A protein surface that mixes exposed hydrocarbon with open backbone and scattered charge poses a threefold problem: a partner has to cover the nonpolar groups, replace the hydrogen bonds lost with displaced water, and accommodate the charges. The target here, a retroviral-like aspartic protease from an unclassified Chamaesiphon, presents such a surface to a 94-residue minibinder.

Target sequence: MLEFDYTITKNNSPIPAINFYFANPDNPLLTCFDDCSILDTGSDVTIISYSIASKLLLKSIKRAEPLSFRGFGRKNIGVPYRILGSFNNKNYFSTKVFAIEDDVLNGEVIIGRNILNRYIITFNGLKLFFTISP

Starting binder: QASLSKEELQAMIQLAFKILLKRDKPKYAAAYRNEDDDDDDDDDDFHPIPGNIGSEPFRALAELANEARDALEAGNLAKAEALLRELFELIAQQ

All structures and binding effects here are model predictions, and experiments might show something different.

At the outset, binder residues F17, Y28 and A62 gather around L29 in a target loop, while the binder's N66 and R69 hydrogen-bond to target T31. A long, acidic binder loop pairs its backbone with target Y92 and S94 and sets F46 and I49 against nearby side chains. Each round makes one or more swaps in the baseline, the best binder so far.

The first round combines F17→W, D45→N and R69→H, and the predicted verdict is greatly reduced binding. In the baseline, F17 in helix 1 rests on target L29 and L30, loop residue D45 pairs with target R82, and R69 in helix 3 bonds to the backbone of target T31. The variant has no reliable bound structure, so added bulk and lost charge cannot be separated as causes.

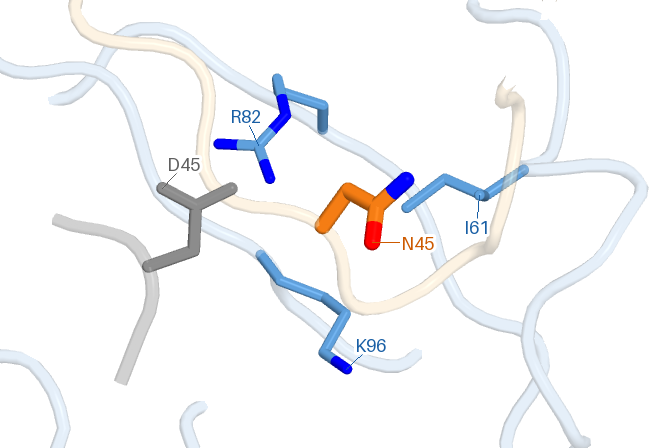
D45→N, with the old side chain in gray, the new one in orange, and target I61, R82 and K96 in blue. Dashes in these pictures mark polar contacts in a single prediction; the description keeps to bonds found in a majority of the models.

For this binder, the second round's F17→I, E63→H and R69→W are predicted to hinder binding severely. E63, in helix 3, only grazes target N89, so losing the F17 ring or the R69 hydrogen bond seems the likelier cause, although the variant cannot be placed with confidence.

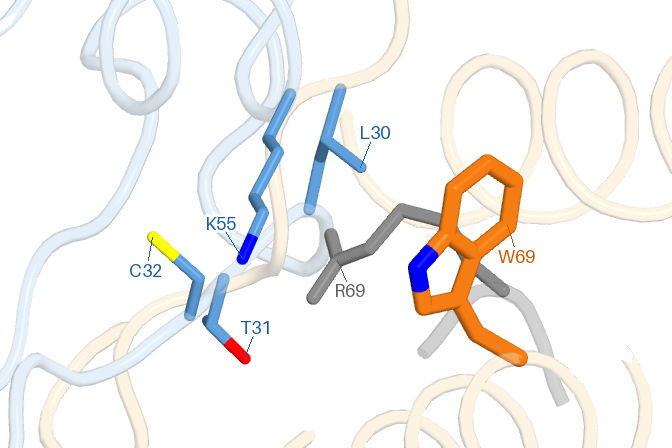
R69→W beside target L30, T31, C32 and K55.

Introduced in round three, D38→E, N52→P and E86→K produce a computed gain in binding. Loop residue 38 goes from lying against target K62 and R63 to brushing R63, loop residue 52 gives up a faint touch on target K90, and position 86 in helix 4 has no lasting contact either way. Binder R33 also ceases to sit near the like charge of target K59. That relief may help, as may a loop stiffened by proline, but no single swap can be credited. All three enter the baseline.

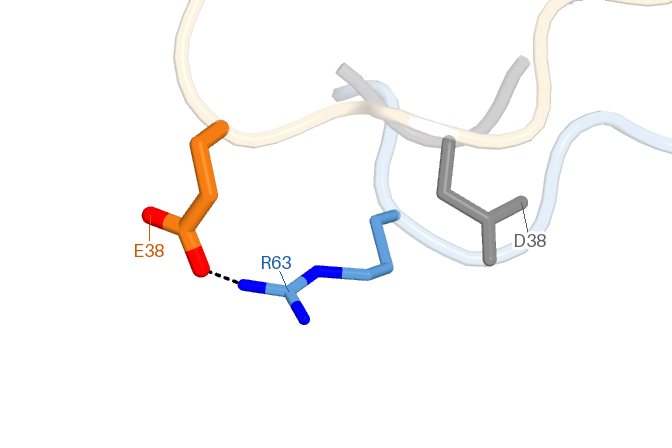
D38→E with target R63.

Relative to this new baseline, F17→I, P48→I and E63→V in round four sharply weaken the modelled association. P48 only skims target Y92 and F93, as E63 does target T31, and no dependable complex emerges after the swaps. Isoleucine may cover target L29 and L30 less well than F17 does, or removing proline may loosen the loop that pairs with the target backbone.

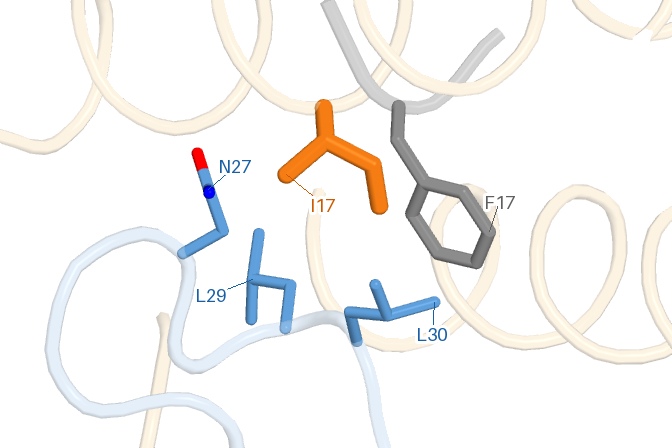
F17→I near target N27, L29 and L30.

In round five, the computed verdict on L21→D, R59→I and N66→T is much poorer binding. Beforehand, L21 leans on target N27, R59 touches target L29 and bonds to N89, and N66 bonds to target L29 and T31. Isoleucine has no side-chain donor and threonine has less reach than asparagine, so a broken polar network is plausible, but there is no trustworthy structure to confirm it.

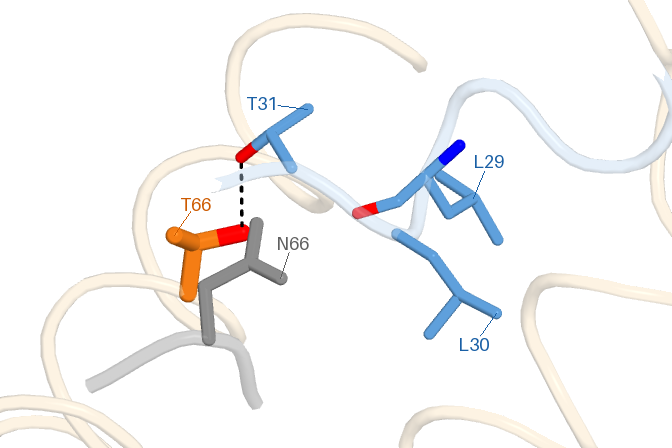
N66→T alongside target L29, L30 and T31.

F58→I, alone in round six, is predicted to be about binding-neutral. Either side chain reaches target L29 from helix 3, although binder P26 loses its contact with target P28. An aliphatic group apparently serves about as well as a ring here. The baseline keeps F58.

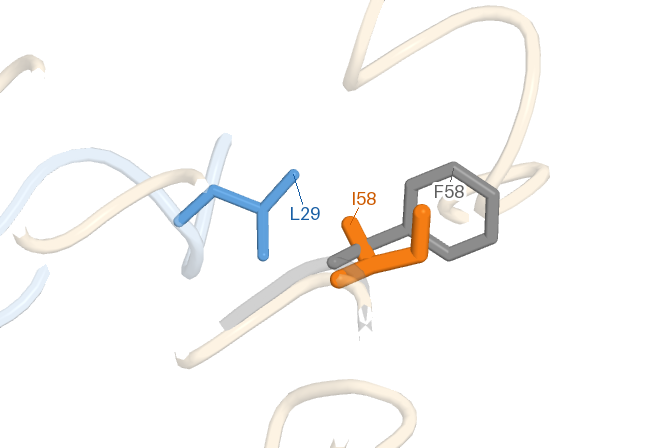
F58→I with target L29.

Introduced in round seven, K22→L produces no appreciable change in computed binding. Neither residue at this helix 1 position holds a contact with the target, which probably explains the indifference, and K22 stays.

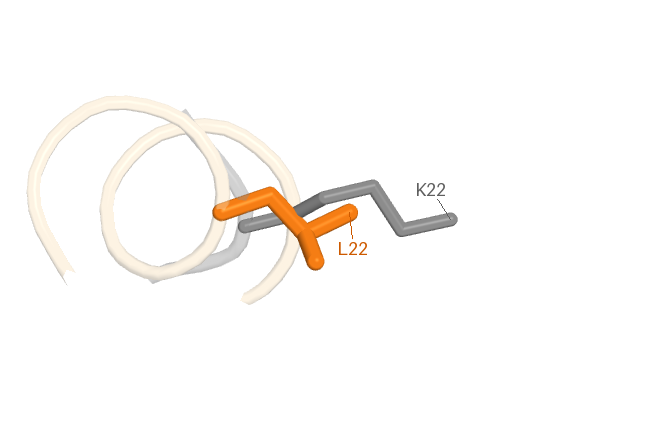
K22→L, with no target residue near enough to draw.

In round eight, I49→V leaves the modelled association essentially unaltered. Valine, one carbon smaller, no longer reaches target L84, but it still lies against target Y92 and F93 and keeps the backbone bond to Y92. The binder's D45 backbone also gains a bond to target R82. The trimming seems tolerable, but it is not adopted.

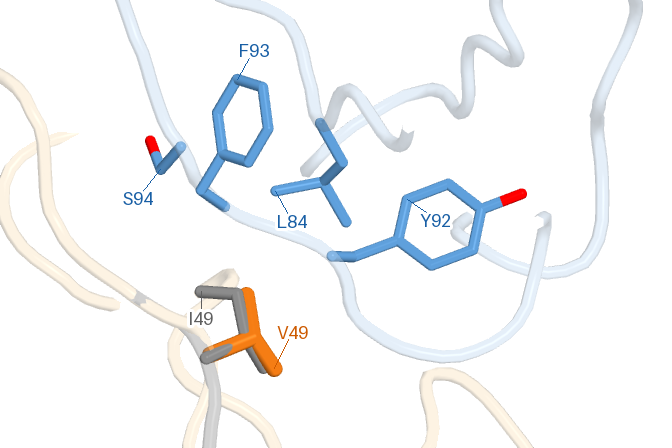
I49→V among target L84, Y92, F93 and S94.

The predicted verdict on round nine's L21→K, D24→S and R59→F is reduced binding. K21 retains the contact with target N27 and adds a bond to the backbone of target D26, while the binder's F17 backbone gains one to N27. However, positions 24 and 59 both draw back from target L29, and phenylalanine cannot make arginine's bonds to target N89. The losses appear to outweigh the additions.

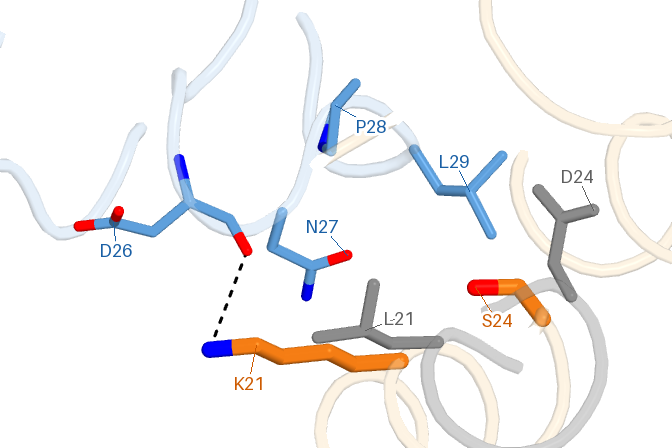
L21→K and D24→S with target D26, N27, P28 and L29.

For this binder, D41→E, E56→P and K79→R in round ten are predicted to help binding. They lie in the long loop, helix 3 and helix 4, respectively, and none engages the target steadily before or after, so contacts do not explain the result. All three are carried forward.

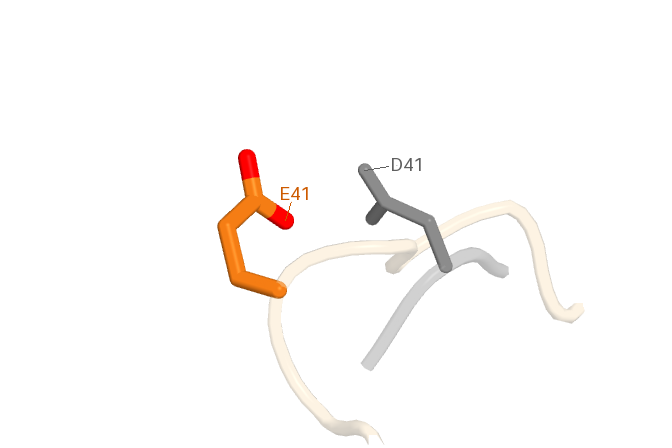
D41→E, with no target residue in drawing range.

Introduced into that baseline in round eleven, A62→E produces a large loss in computed binding. Alanine's methyl group, on helix 3, sits against target L29, whereas the glutamate variant finds no convincing placement. The likely reason is that a longer, charged side chain neither fits this space nor stays hydrated beside the leucine.

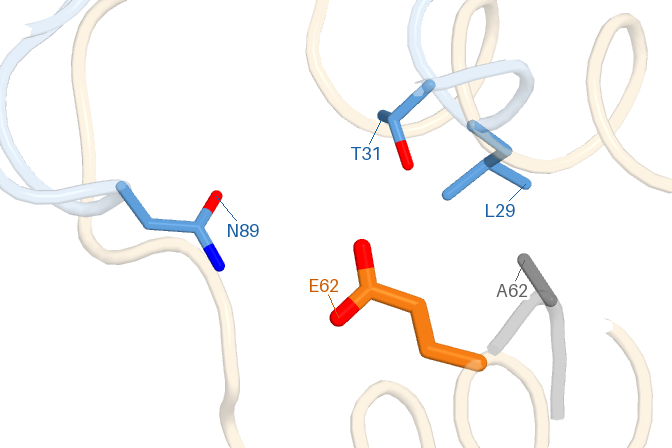
A62→E near target L29, T31 and N89.

In round twelve, D24→M, F46→E and I49→S greatly weaken the predicted association. D24 has only a glancing contact with target L29, but F46 nestles among target F93, I115, R118 and Y119, and I49 covers target L84, Y92 and F93. No credible complex results, probably because two hydrophobic anchors turn polar at once.

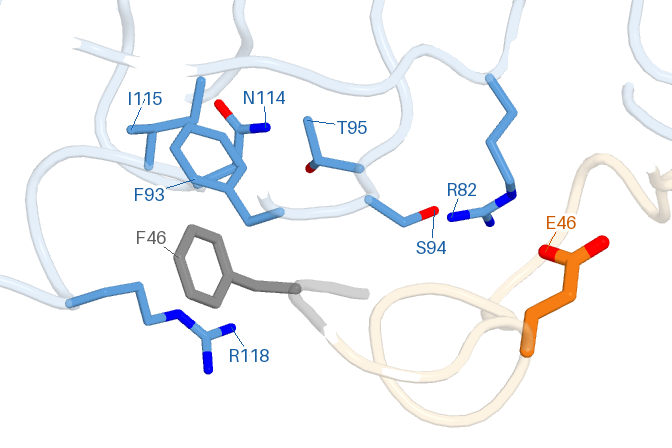
F46→E with target residues including F93, I115 and R118.

The modelled verdict on D24→L, F46→Y and I53→L, in round thirteen, is far weaker binding. Y46 keeps most of phenylalanine's neighbours and hydrogen-bonds to target Y119, but loses target I115. L53 meets target P28 and Y92 as isoleucine does, and position 24 remains marginal. The hydroxyl may draw the ring out of its nonpolar seat, though these modest shifts do not clearly account for so large a loss.

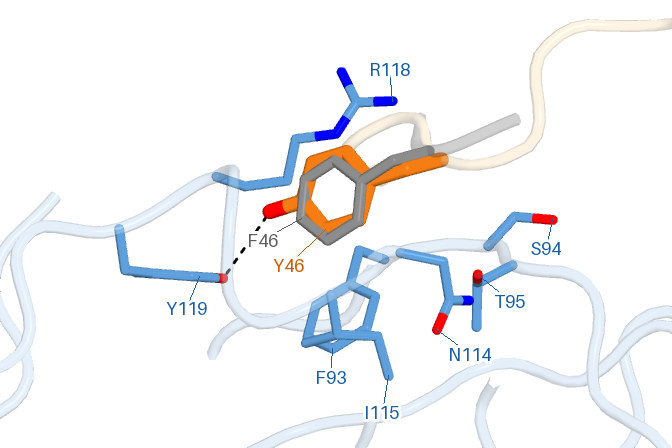
F46→Y with target residues including F93, I115, R118 and Y119.

On its own in round fourteen, R69→Y is predicted to hinder binding severely. Arginine bonds to the backbone of target T31 and lies along target K55; with tyrosine, the binder's position becomes uncertain. A rigid ring probably cannot reproduce arginine's flexible reach to a carbonyl, which also fits the earlier rounds containing histidine and tryptophan here.

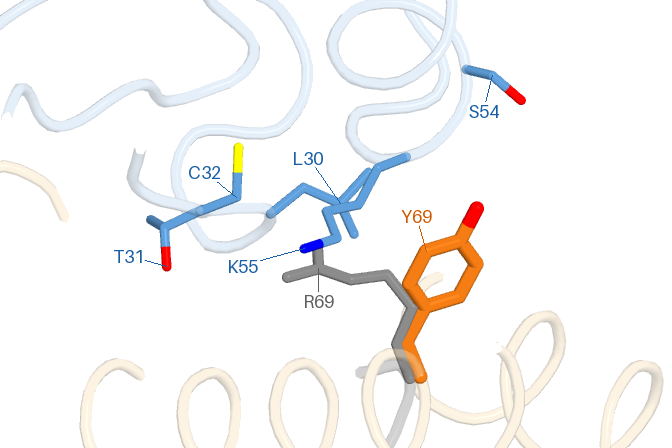
R69→Y beside target L30, T31, C32, S54 and K55.

Introduced in round fifteen, Y32→E produces a loss in computed binding. This loop tyrosine spreads across target P25, P28 and L84, while glutamate holds on to none of them, and binder D44 loses its salt bridge with target R118. A carboxylate appears to be a poor substitute for a broad ring on this nonpolar patch.

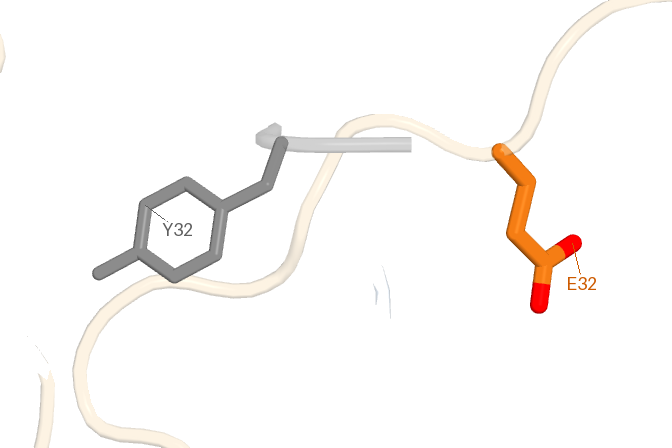
Y32→E, with no target residue near enough to draw.

Relative to the baseline, R33→L, N34→Y and E38→Q in round sixteen scarcely alter the predicted association. Position 33 trades a salt bridge with target D26 for contact with target P25, positions 34 and 38 release target R82 and R63, and binder Y32 leaves target P28. These loop contacts seem dispensable or offset by the new one. The swaps are not kept.

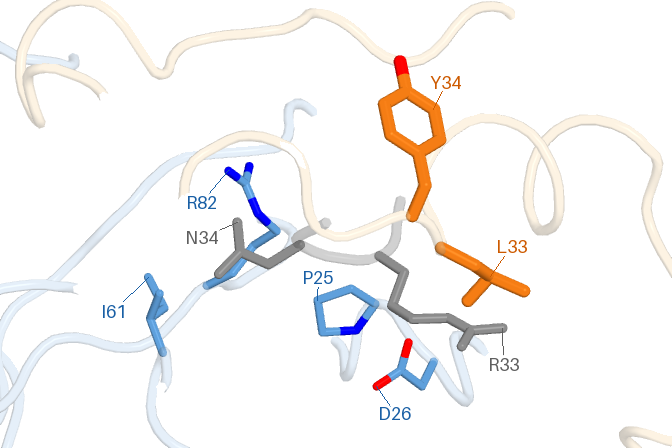
R33→L and N34→Y with target P25, D26, I61 and R82.

In round seventeen, the computed verdict on F17→Y, R33→Q and R59→F is greatly reduced binding. Y17 keeps target L30 but loses L29, Q33 forfeits the salt bridge to target D26, and F59 rests on target L29 and T31 instead of bonding to N89. Binder Y32 also comes off target P25, P28 and L84. Since the previous round tolerates losing the salt bridge, the other changes are the stronger suspects.

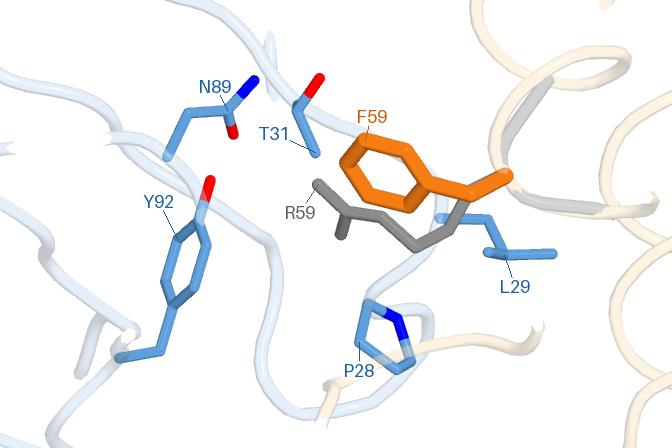
R59→F among target P28, L29, T31, N89 and Y92.

For this binder, L20→W in round eighteen is predicted to help binding. Leucine, in helix 1, only brushes target L29, and tryptophan makes no persistent contact, but the binder shifts on the target. Its I13 now touches target L30 and bonds through its backbone to target N27, and its F17 exchanges target L30 for N27. Binder L21 and Y32 lose target N27 and P25, respectively. The benefit is presumably indirect, arising from this reseating, and the swap is kept.

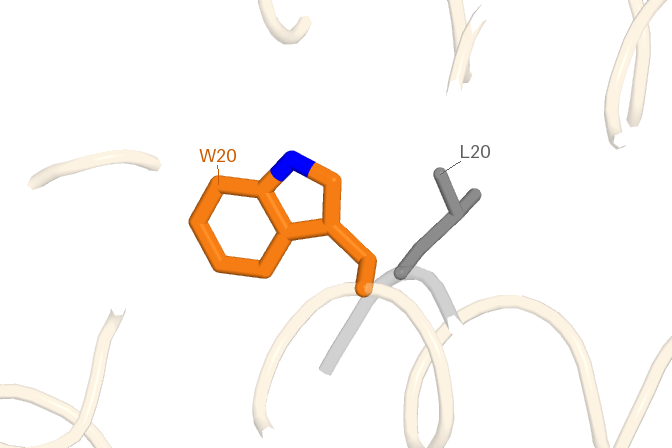
L20→W, with no target residue in drawing range.

The best design overall carries L20→W, D38→E, D41→E, N52→P, E56→P, K79→R and E86→K. It is predicted to bind far better than the starting binder, with a confidently modelled interface.

Final binder: QASLSKEELQAMIQLAFKIWLKRDKPKYAAAYRNEDDEDDEDDDDFHPIPGPIGSPPFRALAELANEARDALEAGNLARAEALLRKLFELIAQQ

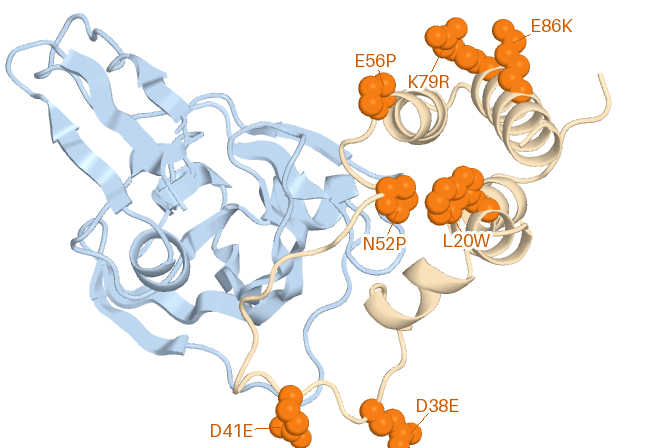
The whole final complex, with the target in pale blue, the binder in pale orange, and side chains that differ from the start as orange spheres.

The predictions favor a binder that holds two neighbouring regions of this target. Around target L29, they favor a nonpolar enclosure: phenylalanine at binder position 17, a hydrophobic residue at 58 and a small one at 62, with Y32 covering target P28 nearby. At its rim, binder N66 and R69 bond to target T31, and binder R59 to target N89. Along the target's Y92 to S94 stretch, they favor backbone pairing through binder positions 47 and 49, with phenylalanine at 46 and isoleucine or valine at 49. Single swaps support the preferences at 32, 49, 58, 62 and 69, while those at 17, 46, 59 and 66 are inferred from combined swaps.

The changes to avoid are charges on the nonpolar patches and rings in place of the hydrogen-bonding arginines, and an added hydrogen bond should not be assumed to repay lost packing. The predicted gains all come from swaps at or beyond the edge of the interface, with the central side chains left in place.